Design review: a 73-residue minibinder against a STAS/SEC14 domain-containing protein

The target is a STAS/SEC14 domain-containing protein from Hyphomicrobiales, and the chain used here may be only one domain of it. Structures and outcomes alike are computed: every verdict below rests on a predicted interface, not a measured affinity. Each round altered the template, meaning the best design so far.

Target sequence: MIEVLSAPDNIAAFRVAGTVTASDYDQIIPAIEEKLSDHEDIGILADLTGFEDMTGDALRRDLEYGLSKLGEFHRFKRAAVITDKQ
Starting binder sequence: MVFVESKNGKPILIIAPEVAIVERDKNGNQIEVTIKIDKKGNITTTIIPVDLSREQAVERNLKWLEEMDKDNQ

In silico complex, binder last:
């Protein structure tokens, strides 16, 4: 499950809980792309404290999207991550 | 480019030239790891101890993200 958090217009912020599915990426990706369409570069905040697992399809979506954006690497100027992983 | 693992070892890929991660080390101490990749591809990693609640970590990270605009003055 993914929740969109309140953030400034040039920051896309998310909270992840439980298991991440491919449908969660269908919500994440358009939210990120909308911010990119409005701003030259953006920041990402990911609150992963509730992140427990992800499906194989979700992992594939994450890898595919990340690789597709390597040519636009600089447009993700800063990323901030919060986790409880020990 | 950073991989962040779930409790079950499943990674999330995060791509940015500058990444800050609030996490715990092997001993359970809370740390913030900052990874920066410059234009030449040099990687700089900074690790500092922190002591933040979940909400404090979110607020800290949002403030740090907002500072990306101030560096363009």
């Amino acid at each position: 499950m993914i929740e969109v958090l309140s953030a400034p217009d040039n920051i896309a912020a998310f909270r992840v809980a439980g298991t991440v599915t491919a449908s969660d990426y269908d919500q994440i990706i358009p939210a990120i792309e909308e911010k990119l369409s409005d701003h030259e570069d953006i920041g990402i905040l990911a609150d992963l404290t509730g992140f427990e697992d992800m499906t194989g399809d979700a992992l594939r979506r994450d890898l595919e999207y990340g690789l597709s954006k390597l040519g636009e690497f600089h447009r993700f100027k800063r990323a901030a991550v919060i986790t409880d992983k020990q | 480019m950073v991989f962040v693992e779930s409790k079950n070892g499943k990674p999330i890929l995060i791509i940015a030239p500058e990444v800050a991660i609030v996490e715990r080390d092997k001993n359970g101490n809370q740390i913030e790891v900052t990874i920066k990749i410059d234009k030449k591809g040099n990687i700089t990693t900074t690790i500092i101890p922190v002591d933040l609640s979940r909400e404090q970590a979110v607020e800290r990270n949002l403030k740090w993200l907002e500072e990306m605009d101030k560096d363009n003055q």

The site combined three surfaces. The target strand R78 to T83 paired, backbone to backbone, with binder strand 3 (residues 18 to 24). A greasy patch of I11, L45, A80 and I82 lay under binder helix 1, and a helical face including L59, L63, G66, L70 and F73 met the binder's strand 2 and the loop after it. At one edge, the target's E52 and D53 offered negative charge to the binder's first two strands.

1. The first round made three substitutions: D25V, A57F and E67D. In the template, D25 at the end of strand 3 grazed the target's Q86, A57 on helix 1 packed against I82, and E67 on the same helix brushed R78. The binder's predicted grip on the target was greatly loosened, and the template stayed as it was. The model gave no reliable placement for any of the new side chains, so contacts cannot explain the result. The bulk of F57 in place of a small alanine is one suspect, but the three changes were not separated.

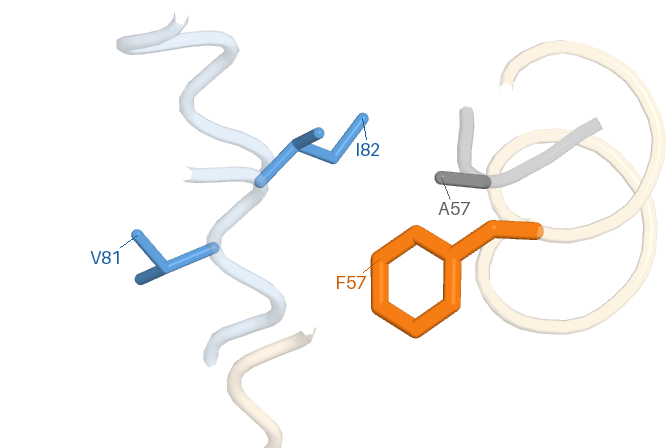
The A57F substitution near target residues V81 and I82, with the old side chain in gray, the new one in orange and the target's residues in blue. Here and below, any dashes link polar atoms that lie close in one sampled model; only those that persist from model to model count as bonds in the text.

2. Next came D69E alone. D69, near the end of helix 1, hydrogen-bonded to the target's N10. For the D69E variant, the predicted affinity held about steady, and the template was kept. E69 made no lasting contact with the target. The charge was unchanged, and the lost bond to N10 probably counted for little.

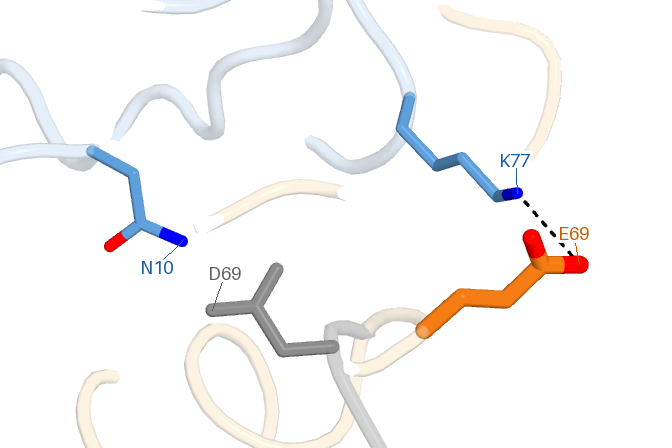
The D69E substitution, shown with target residues N10 and K77.

3. P17K was also tested alone. P17, in the loop before strand 3, packed against the target's F73 and K77. Relative to the template, P17K was predicted to strengthen the association, and K17 was carried forward. The lysine lay against F73 and H74 and its backbone bonded with that of F76, while neighboring E18 gained a backbone bond with K77. Proline limits backbone hydrogen bonding, so removing it probably helped this stretch pair with the target.

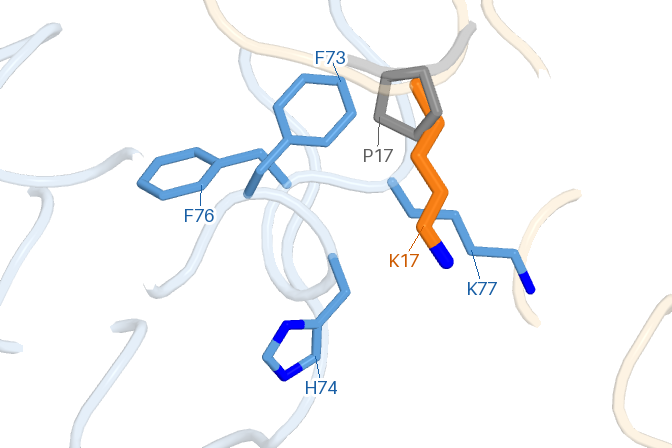
The P17K substitution beside target residues F73, H74, F76 and K77.

4. This round combined E5I, K10P and V22A. E5 on strand 1 grazed the target's K85. K10 on strand 2 formed a salt bridge with D53 and packed on M54. V22 on strand 3 shared backbone bonds with V81 and T83 and rested on I82. The target was predicted to associate less readily with this variant than with the template, which stayed in place. A22 kept its backbone bonds and its contact with I82, whereas I5 touched nothing steadily and P10 moved onto L48 and F51. Losing the lysine's charge opposite D53 may have contributed, though the round cannot isolate it.

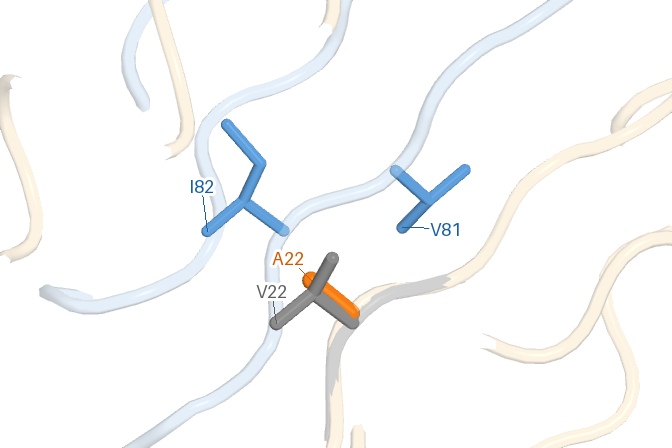
The V22A substitution against target residues V81 and I82.

5. A16Q, A20E and I37S were made together. A16, in the loop before strand 3, packed on the target's F76, R78 and A79; A20 on strand 3 exchanged backbone bonds with A79 and V81; I37 on strand 4 grazed F73. Carrying these substitutions, the binder was probably weaker than the template, which was retained. Q16 and E20 kept their predecessors' contacts and S37 had none. Farther away, K10 and I12 lost M54, and P11 lost L59. The local contacts do not explain the decline.

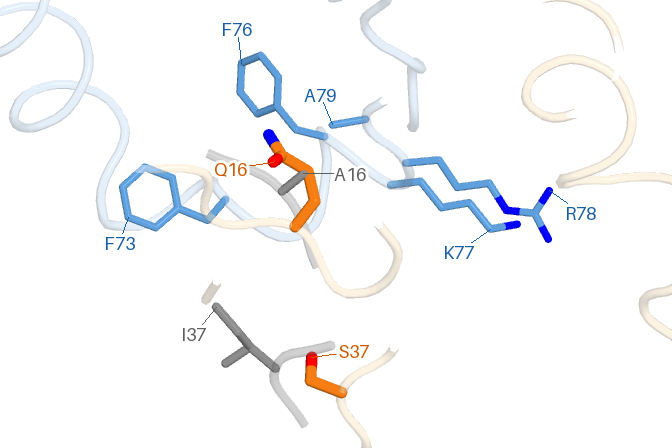
The A16Q and I37S substitutions near target residues F73, F76, K77, R78 and A79.

6. The binder was then altered by E5Y, I21V and R24P. E5 grazed K85, I21 on strand 3 packed on V81, and R24 near that strand's end brushed D84, K85 and Q86. The predicted grip on the target stayed about as it was, and the template was unchanged. Y5 turned to L48, F51 and M54, V21 still met V81, and P24 packed on D84 and K85. K10 lost its salt bridge with D53, so gains and losses may have canceled.

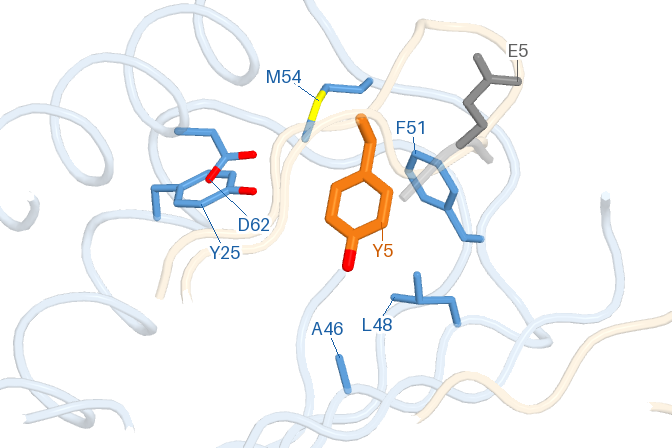
The E5Y substitution near target residues L48, F51 and M54, with the old binder laid onto the new pose.

7. E5Q, E23I and L65Y followed. E5 grazed K85, and E23 on strand 3 grazed T83 and K85. L65, midway along helix 1, packed against I11, I44, L45, R78, A79 and A80. For this variant, the predicted affinity declined sharply, and the template stood. Q5 found no steady partner and I23 touched what E23 had. Y65 hydrogen-bonded to the backbones of I44 and R78 but no longer packed on L45, A79 or A80. A larger, partly polar ring probably suited that greasy patch poorly, though the three changes came together.

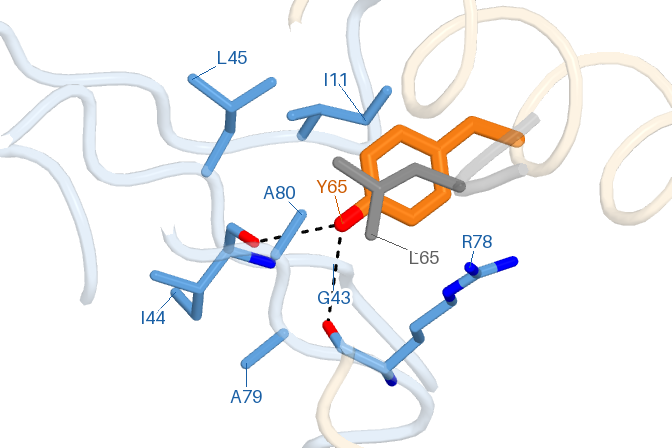
The L65Y substitution among target residues I11, L45, R78, A79 and A80.

8. I12M, V58I and E66L were combined. I12 on strand 2 packed on the target's F51 and M54, V58 on helix 1 on I82, and E66 on the same helix on P8. Relative to the template, the trio was predicted to strengthen the association, and all three were carried forward. M12 added L48, I58 kept I82, and L66 added I11 to P8. More nonpolar surface against nonpolar residues is the likely reason, with credit shared among the three.

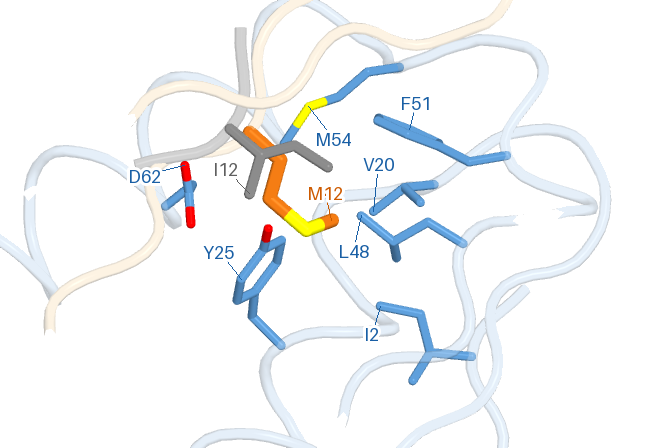
The I12M substitution facing target residues L48, F51 and M54.

9. K7E, L13F and N61T came next. K7, in the loop after strand 1, shared a backbone bond with F51 and packed on E52. L13 on strand 2 bonded to D62 through its backbone and packed on L63. N61 on helix 1 packed on L45 and A80. The target was predicted to associate with this variant about as readily as with the template, which was kept. E7 paired its backbone with E52 instead, F13 spread over L59 and D62, and T61 kept only A80. The contacts show no clear advantage either way.

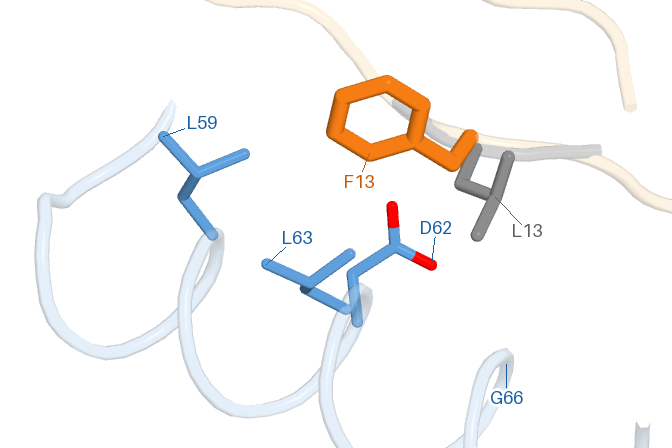
The L13F substitution near target residues L59, D62 and L63.

10. This round joined E5D, I21L and L62Q. In the current template E5 formed a salt bridge with K85, I21 packed on V81, and L62 on helix 1 packed on P8. Carrying these changes, the binder was probably weaker than the template, which remained. D5 still touched K85 but lost the salt bridge, L21 added T83, and Q62 only skimmed L45. The shorter acid and the polar glutamine are both plausible causes.

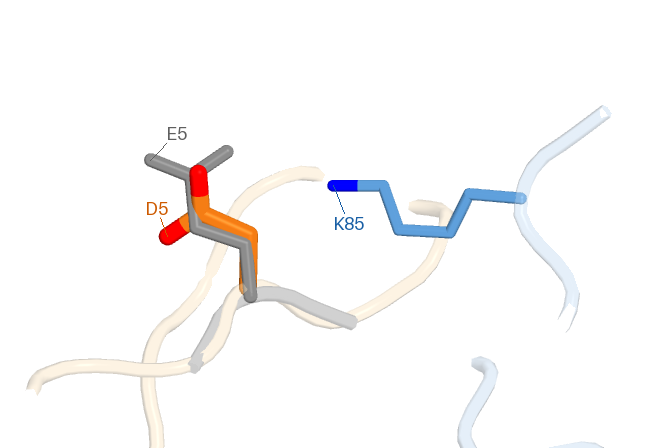
The E5D substitution beside target residue K85.

11. The binder was altered by L13N, K17L and M68V. L13 packed on L63 and bonded to D62 through its backbone. K17 lay on F73, H74 and K77, with a backbone bond to F76. M68, near the end of helix 1, covered N10, I42, G43, K77 and R78. The predicted grip was greatly loosened, and the template was kept. N13 lost all steady contact, L17 only skimmed F76 and K77, and V68 reached just D41 and I42. Polar N13 was probably a poor match for a nonpolar neighborhood, but the other two changes may share the blame.

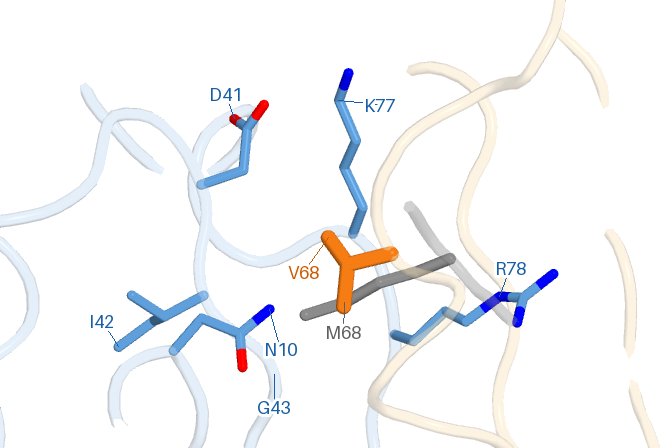
The M68V substitution near target residues N10, I42, G43, K77 and R78.

12. K17L and M68V were tried again, now with K7R. The template contacts were as before: K7 with F51 and E52, K17 with F73, H74, F76 and K77, and M68 across N10, I42, G43, K77 and R78. For this variant, the predicted affinity declined, though less severely than in the previous round, and the template held. R7 added a salt bridge with E52, and L17 kept its predecessor's contacts. V68 retained only K77 and R78, so the shorter side chain is a likely cause.

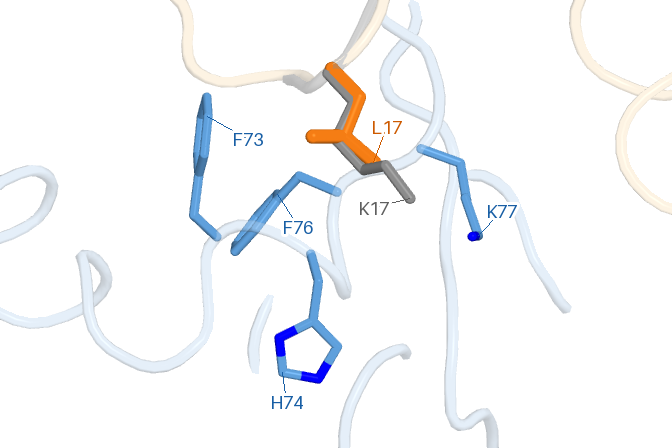
The K17L substitution beside target residues F73, H74, F76 and K77.

13. I15P was tested alone. I15, in the loop after strand 2, packed on the target's G66, F73 and F76. Relative to the template, I15P was predicted to weaken the association, and it was not adopted. P15 kept F73 and F76 and met I44 but lost G66, while A16 lost F76 and E18 lost its packing on R78. Proline's rigidity probably disturbed the loop.

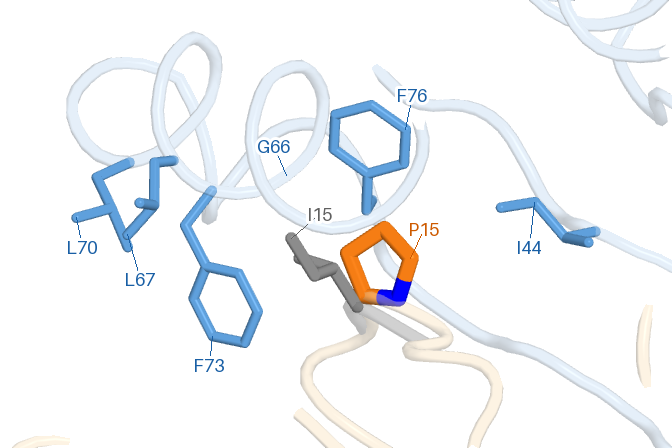
The I15P substitution near target residues I44, G66, F73 and F76.

14. S6K, K17Q and N72Q were grouped. S6 on strand 1 packed on F51, E52 and D53, and its side chain bonded to the backbone of E52. K17 held its place by F73, H74, F76 and K77, and N72, near the binder's end, bonded to D41 and K77. The target was predicted to associate less readily with this variant than with the template, which stayed. K6 and Q72 had no steady contact, while Q17 kept its backbone bond and gained one from its side chain to the backbone of H74. E5 also lost K85. The long lysine probably could not replace the compact serine.

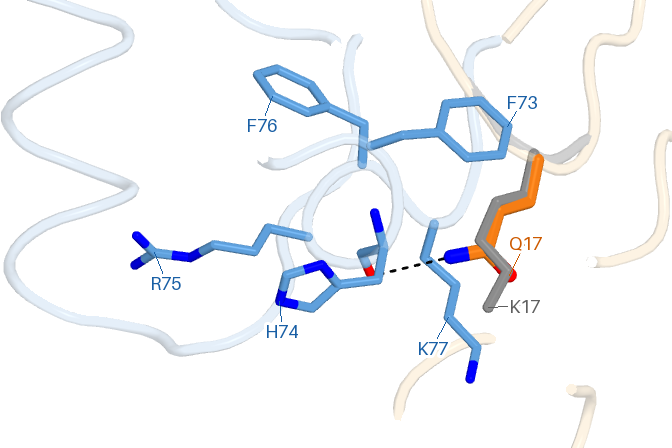
The K17Q substitution beside target residues F73, H74, F76 and K77.

15. S6T, P11Q and L62W were made together. S6 touched F51, E52 and D53, P11 on strand 2 packed on L59, and L62 packed on P8. With these changes the binder was probably weaker than the template, which was retained. W62 spread across A7, P8, I11, A13 and L45, but T6 kept only F51 and Q11 merely skimmed M54 and L59. Losses around strand 1, including E5's salt bridge, may have outweighed the tryptophan's gains.

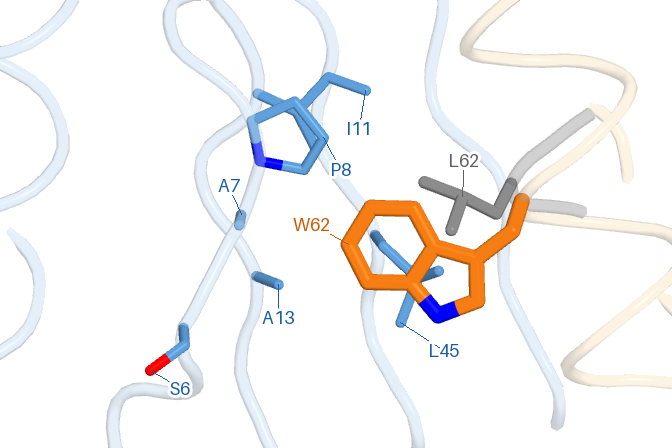
The L62W substitution among target residues A7, P8, I11, A13 and L45.

16. The binder was altered by K10I, E18R and A20Y. K10 formed a salt bridge with D53 and packed on M54. E18, at the start of strand 3, paired with K77 and A79 through its backbone and with R78 through its charge. A20 shared backbone bonds with A79 and V81. The predicted grip was greatly loosened, and the template stayed. I10 kept only M54, R18 kept its backbone bonds but sat near like-charged R78, and Y20 added A80. The lost attraction between K10 and D53 is one candidate cause, but the substitutions were not separated.

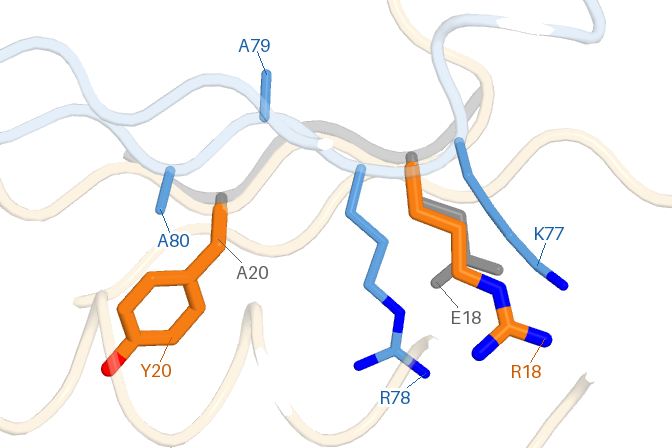
The E18R and A20Y substitutions near target residues K77, R78, A79 and A80.

17. E18R returned, with R54E and L65I. E18 had its backbone bonds and its salt bridge with R78. R54, early in helix 1, bridged D47 and bonded to T49 but sat close to like-charged R15. L65 packed on I11, I44, L45, R78, A79 and A80. For this variant, the predicted affinity improved, and all three changes were carried forward. E54 bridged R15 and kept T49, though it now sat near D47. I65 still covered I11, L45, R78 and A80, and R18 kept its backbone bonds. R24 gained a salt bridge with D84. The new attraction to R15 may have helped, but no single change can be credited.

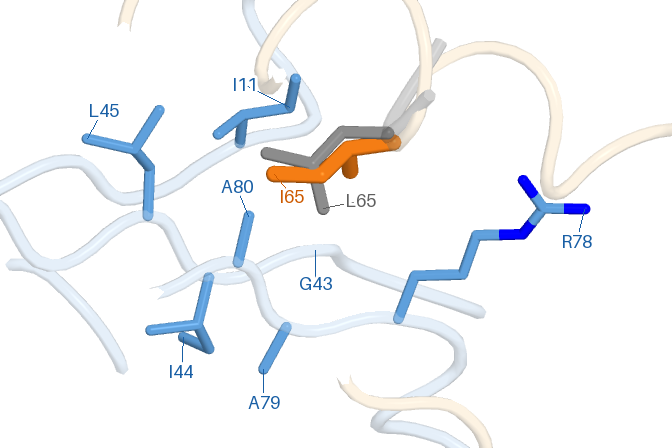
The L65I substitution among target residues I11, G43, L45, R78 and A80.

The design from round 17 was the overall best, and was predicted to bind far more strongly than the start. It carries I12M, P17K, E18R, R54E, V58I, L65I and E66L.

Final binder sequence: MVFVESKNGKPMLIIAKRVAIVERDKNGNQIEVTIKIDKKGNITTTIIPVDLSEEQAIERNLKWILEMDKDNQ

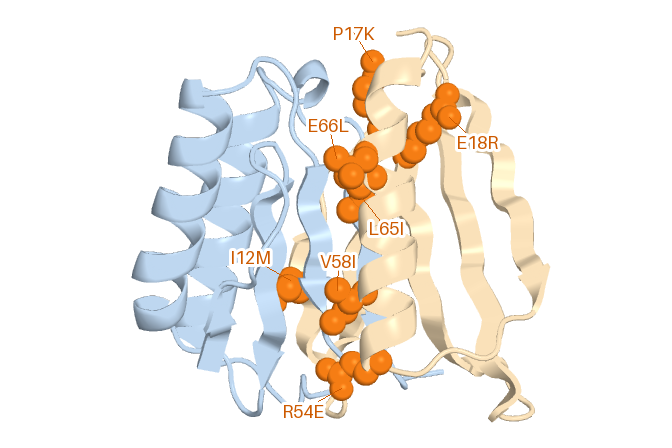
The whole final complex, with the target in pale blue, the binder in pale orange, and the side chains that differ from the start as orange spheres.

What this target wants, as far as the predictions favor anything, is a strand paired along R78 to T83 and a greasy helix face beside it. Binder residues 18, 20 and 22 supply the backbone pairing. Position 17 favors a residue that can join it: lysine beat proline in a clean test, while leucine and glutamine appeared only in weaker combinations. On the helix, position 65 wants a branched nonpolar side chain such as leucine or isoleucine; tyrosine came with a large predicted loss. Isoleucine at 58 and leucine at 66 suit I82, P8 and I11, and methionine at 12 suits L48 and F51, though these three were adopted together. Methionine at 68 is best left alone, since valine accompanied two declines.

On the polar edge, serine at 6 fits E52, and glutamate at 5 can pair with K85. Lysine at 10 suits D53, but the evidence is mixed: losing that salt bridge cost nothing evident in round 6. Charge at 18 is also unsettled, because arginine appeared in both a large decline and the final improvement. The clearest warning is against proline at 15, which was tested alone. With less certainty, avoid asparagine at 13 and bulky phenylalanine at 57.